# Tuning a nanobody against a nucleotidyltransferase domain

The target is a nucleotidyltransferase domain-containing protein from Bacteroidota: MDTATREYLLAKKEKVSKQFKKVMQELYGERLAKVILYGSYARGDFHEESDIDFLVVLNDESINTFREVKFVNEQINKIVLEWSMAISFVPMNIKRFEKAKTPLLHFIRKEGKIL

The starting binder is a nanobody: EVQLVESGGGQVETGGSLRLSCQASGSTSNILNMAWFRQRPGKEREFVATIFIEDGYETYGSSVKGRFTISRDNAKSTVYLQMNSLKPEDTAVYYCYAFRRGVESWGQGTQVTVSS

Predicted complex (target, then binder):
Amino acid sequence: MDTATREYLLAKKEKVSKQFKKVMQELYGERLAKVILYGSYARGDFHEESDIDFLVVLNDESINTFREVKFVNEQINKIVLEWSMAISFVPMNIKRFEKAKTPLLHFIRKEGKIL
Amino acid sequence: EVQLVESGGGQVETGGSLRLSCQASGSTSNILNMAWFRQRPGKEREFVATIFIEDGYETYGSSVKGRFTISRDNAKSTVYLQMNSLKPEDTAVYYCYAFRRGVESWGQGTQVTVSS
Repeated sequence: MDTATREYLLAKKEKVSKQFKKVMQELYGERLAKVILYGSYARGDFHEESDIDFLVVLNDESINTFREVKFVNEQINKIVLEWSMAISFVPMNIKRFEKAKTPLLHFIRKEGKIL
Repeated sequence: EVQLVESGGGQVETGGSLRLSCQASGSTSNILNMAWFRQRPGKEREFVATIFIEDGYETYGSSVKGRFTISRDNAKSTVYLQMNSLKPEDTAVYYCYAFRRGVESWGQGTQVTVSS
């Protein structure tokens, strides 16, 4: 991917990230602890088909991932269709975010960007 | 559908200036951003500048930042590219671009030639 196409995609990613955070704030309210950008867009090694990866940390004691995906799916799909940029949504409760030692959380703690 | 017509191309000496215009017509109310791209001889098309309609946010390709300015006339659905301090490397066909809910629209292009 050439440098100019990369710069344009980064501009769109900034708009998508702001809209995504706003939508998460509206849907979750006080349940929302953090929105974290991770993956290739956080590292800078994305390509045109890369997802924009978001971790959504919730204040809940526990969550059901499939229920949360269903809760947000329609609103995320609207962002995807509007901007033609794929989004990956991963919900997690705050205690798991703070304590778990999974490969995903290793990369997020190393390279994630809190929005 | 959006139709885009560029104008303002031409020949200019190194160090000179040109102003490109792009008028959008058709389904323009849902445009999210308008932009300029260029294709230099033997190169792939590259990003020059974009302006986002909702908030007026502008960003530029690194090769033109500080020399080129994108701007918009809300009343006319027109965007402009002011090109200052032109270099021979800026010689290209410049294309207007509009993005609207997953749909890209491209103009036919206007030639800019910068001579020594």

The site of interest combines the target's N-terminal helix, a helical stretch from Leu81 to Trp83, and the loop residues Asp2 and Ser84. Every structure and outcome here comes from a prediction model, with nothing measured at the bench.

Each variant is compared with the template, the best design so far. The first template is the starting nanobody, which the model cannot place confidently on the target. Numbering is sequential along each chain rather than an antibody scheme, and residues belong to the nanobody unless marked as the target's.

## 1. What does Asn33Thr do in CDR1?

Result: It is predicted to be harmful. Threonine is shorter than asparagine and branches near the backbone, but neither design has a reliable binding pose, so contacts cannot explain the decline.

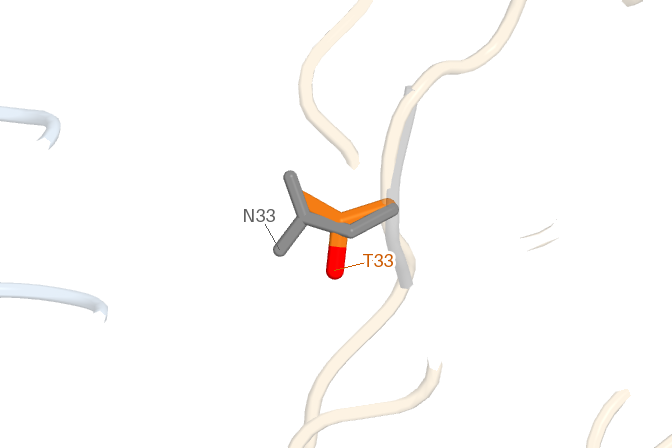
Asn33Thr, with the old binder overlaid on the new pose and no target residue near enough to draw; close-ups show old side chains in gray, new ones in orange and target residues in blue. Dashes in these pictures mark polar contacts in a single prediction; some don't hold up in repeat predictions, and the text doesn't count them.

## 2. How does Asp55Tyr fare in CDR2?

Result: The variant is inferior by the score. An aromatic ring replaces a small acid, and the nanobody's position remains too uncertain to say why that hurts.

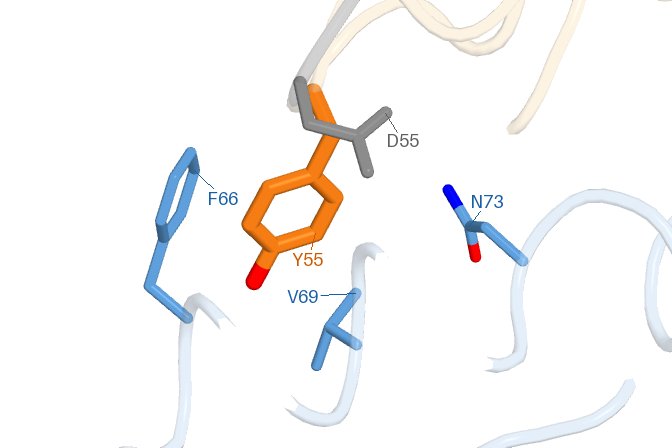
Asp55Tyr, with the old binder overlaid on the new pose, beside target Phe66, Val69 and Asn73.

## 3. What about Tyr57Trp, also in CDR2?

Result: This variant is far more likely to bind, by the model. Where there was no dependable pose, Trp57 now lies against target Ala11, Glu14 and Lys15. The broader ring plausibly covers the small alanine and the hydrocarbon stems of its charged neighbors, anchoring the loop on the helix. Tyr57Trp joins the template.

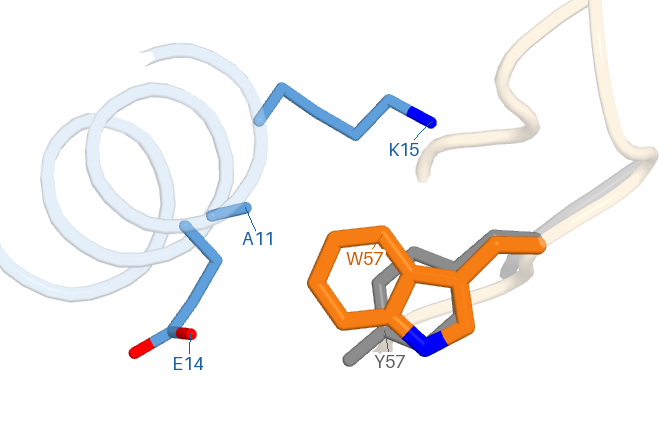
Tyr57Trp with target Ala11, Glu14 and Lys15.

## 4. What happens with Thr59Ile in CDR2?

Result: It is predicted to be harmless, with no real gain. Thr59 only grazes target Ala11, while the greasier isoleucine rests against it. However, Phe52 and Trp57 both lose that alanine, and Trp57 picks up target Lys18. Contacts seem to be traded rather than added, and the template keeps Thr59.

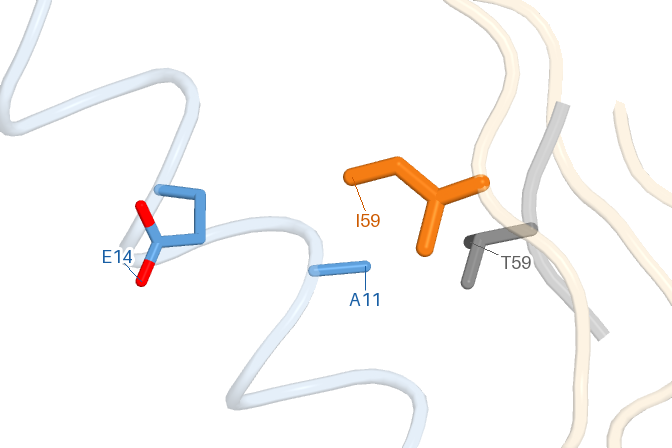
Thr59Ile with target Ala11 and Glu14.

## 5. What does Phe52Leu/Phe99Ile/Arg101Tyr do across CDR2 and CDR3?

Result: The combination is predicted to destabilize the complex severely. In the template, Phe52 sits against target Ala11, Lys15 and Trp83, Phe99 covers target Glu82, Trp83 and Ser84, and Arg101 brushes target Leu81 and Glu82. The variant has no reliable pose. Removing both rings from around the target's tryptophan is a plausible cause, though the substitutions are not separated here.

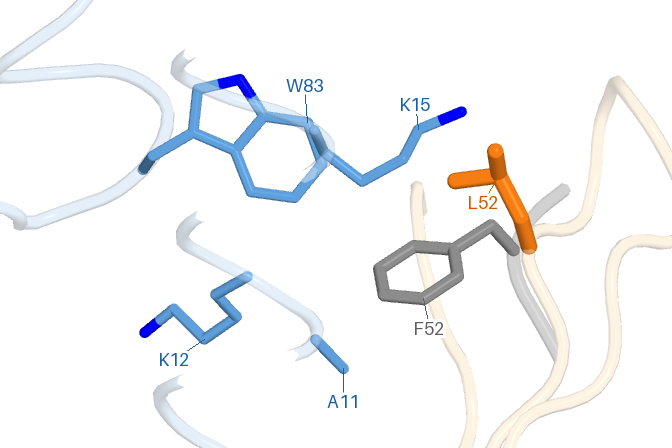
Phe52Leu, overlaid on the template's pose, with target Ala11, Lys12, Lys15 and Trp83.

## 6. How does Leu32Met/Phe99Leu/Gly102Phe fare in CDR1 and CDR3?

Result: It is far inferior by the score. Leu32 normally joins Phe99 against target Glu82 and Trp83, with Gly102 skimming target Leu81, Glu82 and Ser84. With all three replaced, the model no longer settles on a pose. A more flexible chain at 32, a missing ring at 99 or crowding at 102 could each contribute.

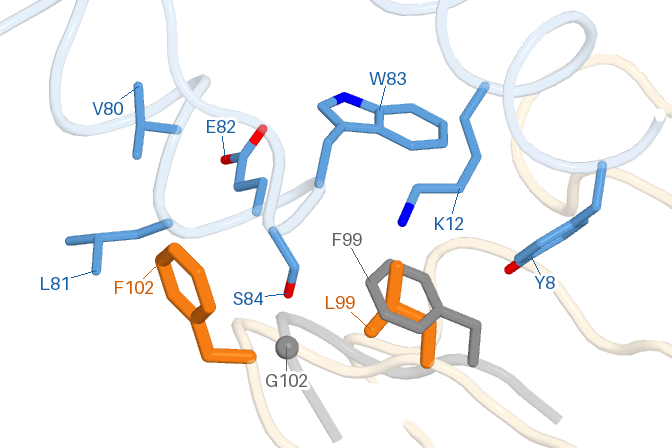
Phe99Leu and Gly102Phe with target Tyr8, Lys12 and Val80 through Ser84.

## 7. What does Phe52Leu do alone?

Result: This CDR2 substitution is predicted to be very harmful. Phe52 spans both parts of the site, from target Ala11 and Lys15 to target Trp83, and with leucine the pose becomes uncertain. Hydrophobicity alone appears insufficient, so the ring's reach and flat face probably matter. This substitution could by itself account for variant 5.

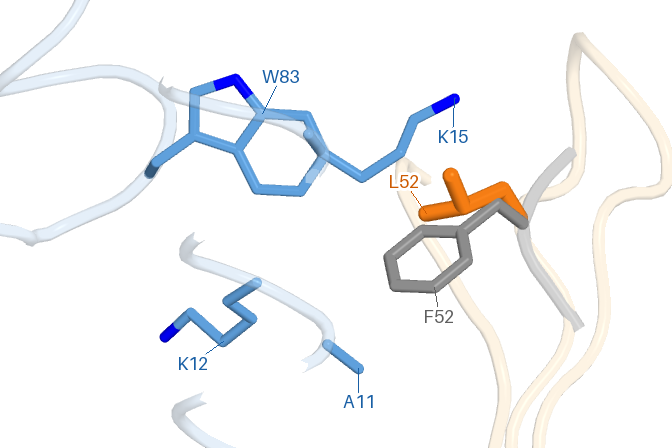
Phe52Leu alone, overlaid on the template's pose, with target Ala11, Lys12, Lys15 and Trp83.

## 8. What about Phe52Leu/Phe99Trp/Gly102Asp?

Result: The variant is much less likely to bind, by the model. The Phe52 and Phe99 contacts around target Trp83 again give way to an uncertain pose. Since Phe52Leu already does this alone, we learn little about a larger ring at 99 or an acid at 102, except that together they offer no rescue.

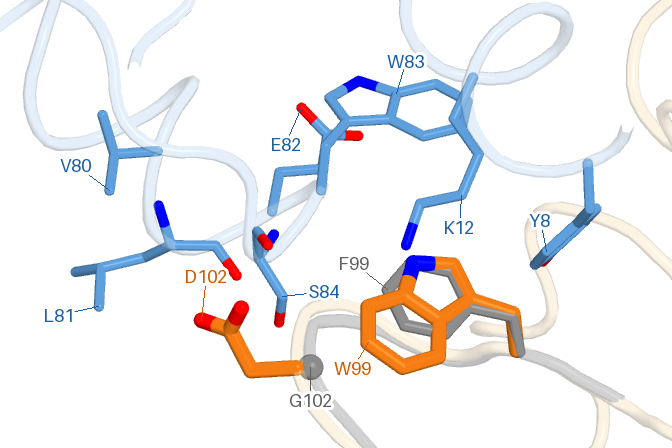
Phe99Trp and Gly102Asp, overlaid on the template's pose, with target Tyr8, Lys12 and Val80 through Ser84.

## 9. What happens with Asn30Ser/Asn33Asp/Phe99Pro in CDR1 and CDR3?

Result: The set is predicted to be harmful. Position 30 makes no lasting contact in either form. Asp33, similar in shape to asparagine, keeps the hydrogen bond to target Tyr8 and also leans against it. Pro99 gives up target Glu82, Trp83 and Ser84 for a faint touch on that tyrosine, and Tyr97 loses its hydrogen bond there. The lost phenylalanine surface is a reasonable but unproven explanation.

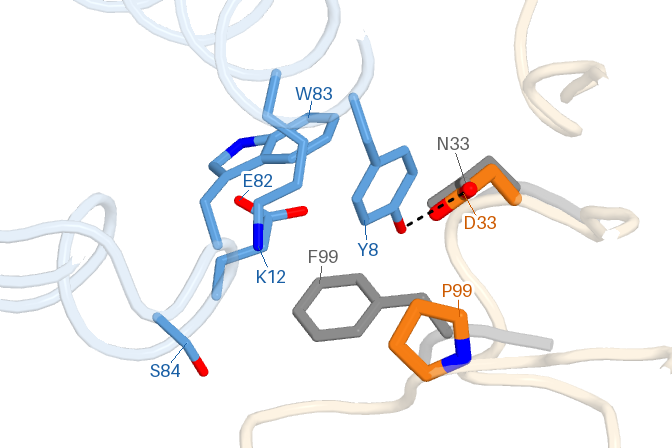
Phe99Pro and Asn33Asp with target Tyr8, Lys12, Glu82, Trp83 and Ser84.

## 10. How does Phe99Glu fare in CDR3?

Result: It is predicted to destabilize the complex greatly, and the model loses confidence in the pose. Glutamate removes the ring covering target Trp83 and Ser84 and brings negative charge near target Glu82. Both effects probably hurt.

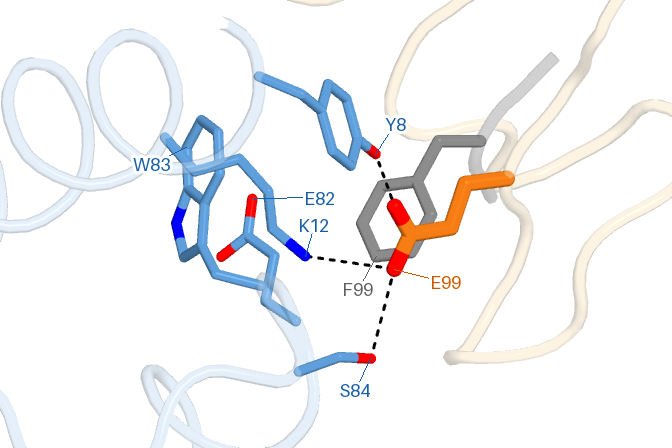
Phe99Glu with target Tyr8, Lys12, Glu82, Trp83 and Ser84.

## 11. What does Phe52Val do in CDR2?

Result: The variant is far inferior by the score, and it cannot be placed reliably. Valine is shorter still than leucine, so it presumably also fails to bridge target Ala11, Lys15 and Trp83.

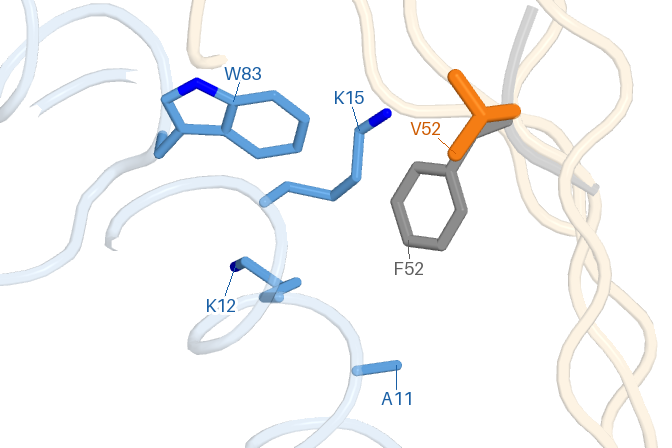
Phe52Val, overlaid on the template's pose, with target Ala11, Lys12, Lys15 and Trp83.

## 12. What about Asn33Glu in CDR1?

Result: Binding is much less likely, by the model. Asn33 hydrogen-bonds to target Tyr8, whereas Glu33 leaves no trustworthy pose. Aspartate carries the same charge and keeps that bond in variant 9, which suggests that glutamate's extra length is the problem.

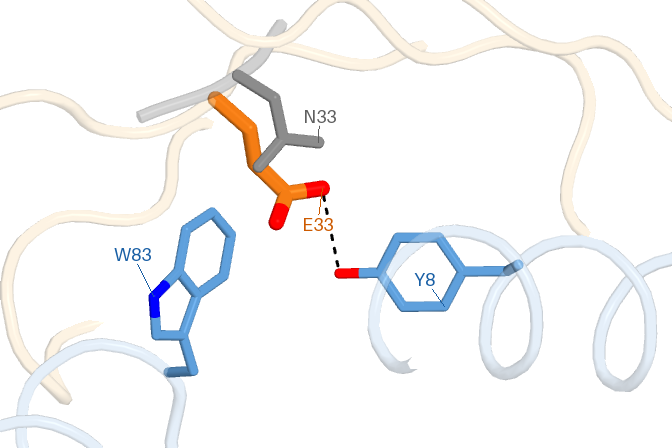
Asn33Glu with target Tyr8 and Trp83.

## 13. What happens with Leu32Ile in CDR1?

Result: It is predicted to be harmful. Both isomers rest against target Glu82 and Trp83, so the contacts do not explain the difference. Branching nearer the backbone may suit the loop less well.

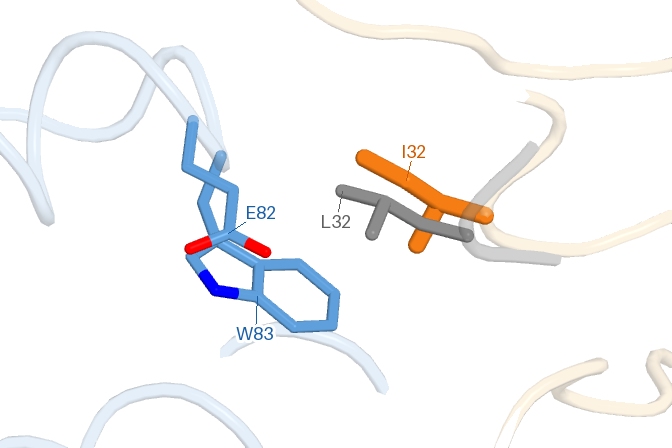
Leu32Ile with target Glu82 and Trp83.

## 14. How does Asp55Tyr fare on the Trp57 template?

Result: It is predicted to be strongly harmful. Here Asp55 forms a salt bridge with target Lys15. Neutral tyrosine cannot replace that charge pairing, which may be why the pose becomes uncertain. The substitution loses ground on both backgrounds tested.

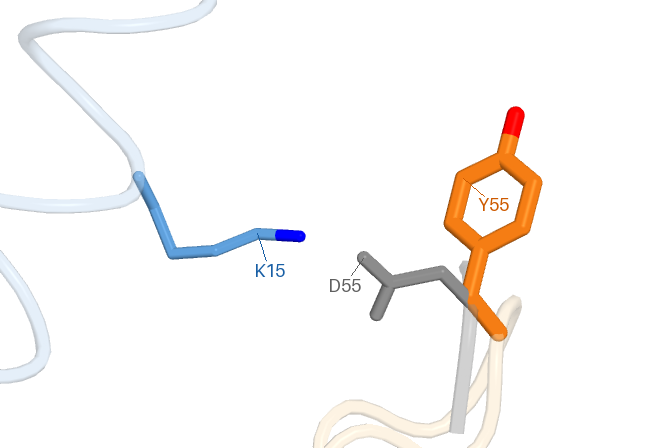
Asp55Tyr, overlaid on the template's pose, with target Lys15.

## 15. What does Glu54Trp do in CDR2?

Result: The model predicts a much less stable complex. Glu54 makes only glancing contact with target Lys15, yet tryptophan leaves the pose unresolved. So light a contact hardly explains the loss, although added bulk or reduced negative charge near the lysine might.

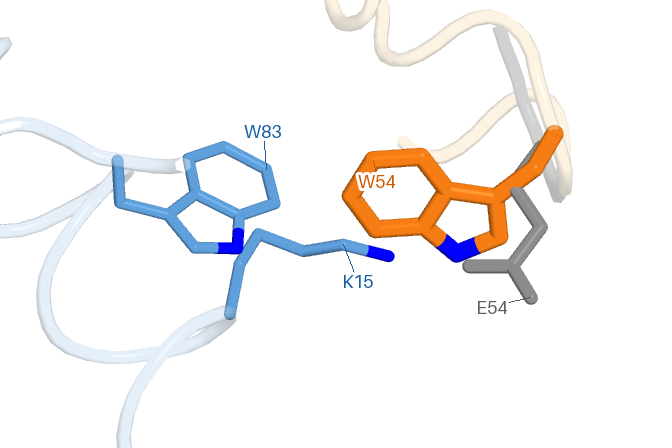
Glu54Trp, overlaid on the template's pose, with target Lys15 and Trp83.

## 16. What about Asn33Phe in CDR1?

Result: This variant is far less likely to bind, by the model, and has no dependable pose. Phenylalanine cannot make asparagine's hydrogen bond to target Tyr8, and it needs more room. Together with the threonine and glutamate results, this suggests that position 33 needs a polar group at a particular reach.

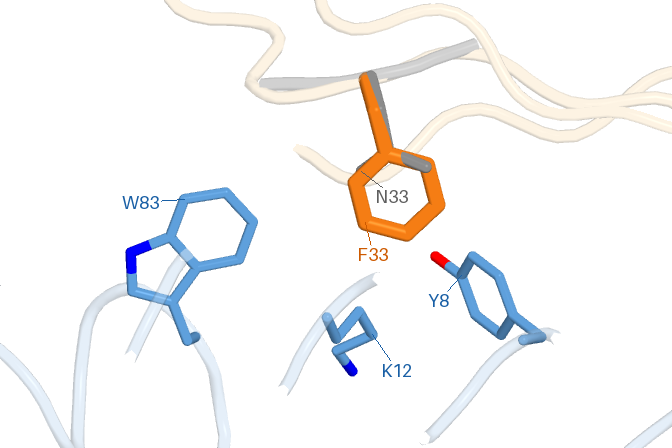
Asn33Phe, overlaid on the template's pose, with target Tyr8, Lys12 and Trp83.

## 17. What happens with Tyr97Phe in CDR3?

Result: It is predicted to stabilize the complex. Removing the hydroxyl ends a hydrogen bond to target Tyr8, but the ring stays against that residue. Asn33 now also presses on it, while in the framework Phe37 meets target Ala4 and Arg45 forms a salt bridge with target Asp2. The smaller side chain may let the nanobody seat more closely, outweighing the lost bond. Tyr97Phe is carried forward.

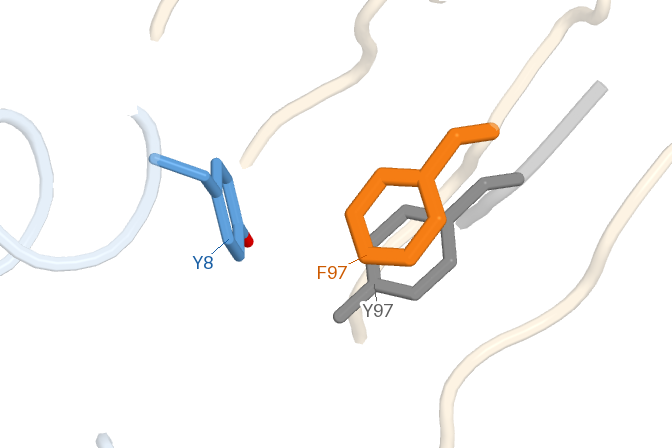
Tyr97Phe with target Tyr8.

## 18. How does Thr28Ile/Glu54Asp/Thr59Ile fare in CDR1 and CDR2?

Result: It is far inferior by the score. Position 28 stays clear of the target. Asp54 gains a salt bridge to target Lys15, Ile59 firms up the contact with target Ala11, and Gly102 forms backbone hydrogen bonds with target Leu81 and Glu82.

Meanwhile, Phe37 loses target Ala4, and Arg45 loses its salt bridge to target Asp2 and its hydrogen bond to target Thr5. The loop gains seem to come at the framework's expense, though no single substitution can be blamed.

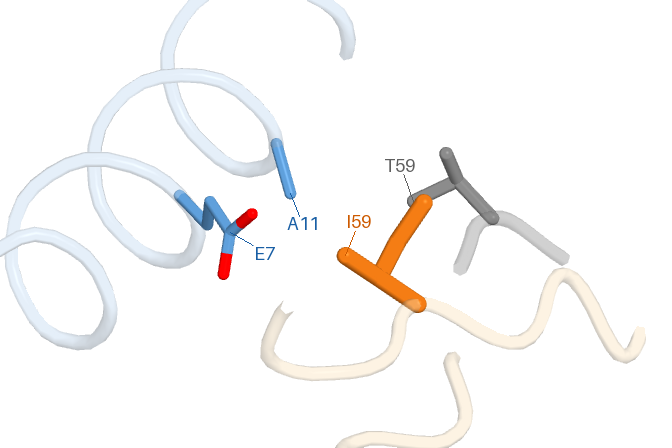
Thr59Ile with target Glu7 and Ala11.

## 19. What does Asn30Ser/Glu54Asp/Arg101Pro do across the CDRs?

Result: The combination is predicted to be helpful. Ser30, like asparagine, has no lasting target contact. Asp54 reaches target Lys15 with a salt bridge that Glu54 lacks, this time with the framework contacts intact. Pro101 keeps arginine's contact with target Glu82 but drops target Leu81, and the Gly102 backbone gains a hydrogen bond to target Ser84. Proline may steady that turn, but the credit cannot be divided. All three substitutions are kept.

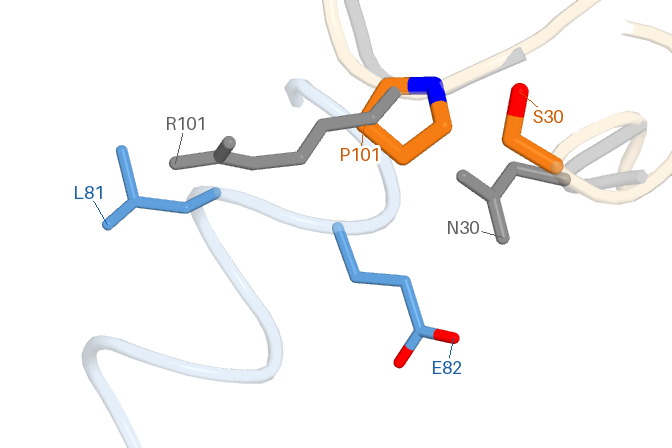
Arg101Pro and Asn30Ser with target Leu81 and Glu82.

## What this target wants

The best design is Asn30Ser/Glu54Asp/Tyr57Trp/Tyr97Phe/Arg101Pro, far superior to the start by the score and with a confidently predicted interface: EVQLVESGGGQVETGGSLRLSCQASGSTSSILNMAWFRQRPGKEREFVATIFIDDGWETYGSSVKGRFTISRDNAKSTVYLQMNSLKPEDTAVYYCFAFRPGVESWGQGTQVTVSS

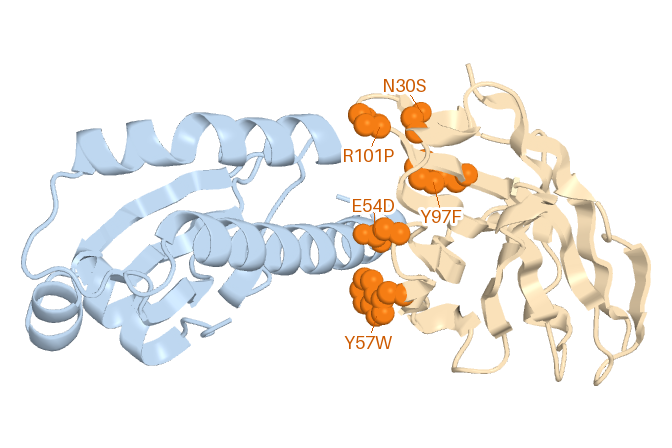
The final complex, with the target in pale blue, the binder in pale orange and the side chains that differ from the start as orange spheres.

The predictions favor aromatic rings at the core of the interface: Trp57 over target Ala11, Glu14 and Lys15, Phe52 reaching from that helix to target Trp83, and Phe99 against target Lys12, Trp83 and Ser84. Leu32 adds cover on target Glu82 and Trp83. Around target Tyr8, the model prefers the compact, polar Asn33 and a hydroxyl-free ring at 97.

Acids are favored near target Lys15, where Asp54 and Asp55 both form salt bridges. Asp54 and Pro101, however, are supported only as parts of a combination.

The framework belongs to the modelled interface too. Phe37 and Phe47 lie against target Ala4 and Tyr8, Arg45 engages target Asp2 and Thr5, and Ser62 hydrogen-bonds to target Glu7.

The predictions argue against smaller aliphatic residues at 52, an acid at 99, isoleucine at 32, longer or branched side chains at 33, and aromatics at 54 or 55. They also suggest judging each new contact by what it costs elsewhere in the interface.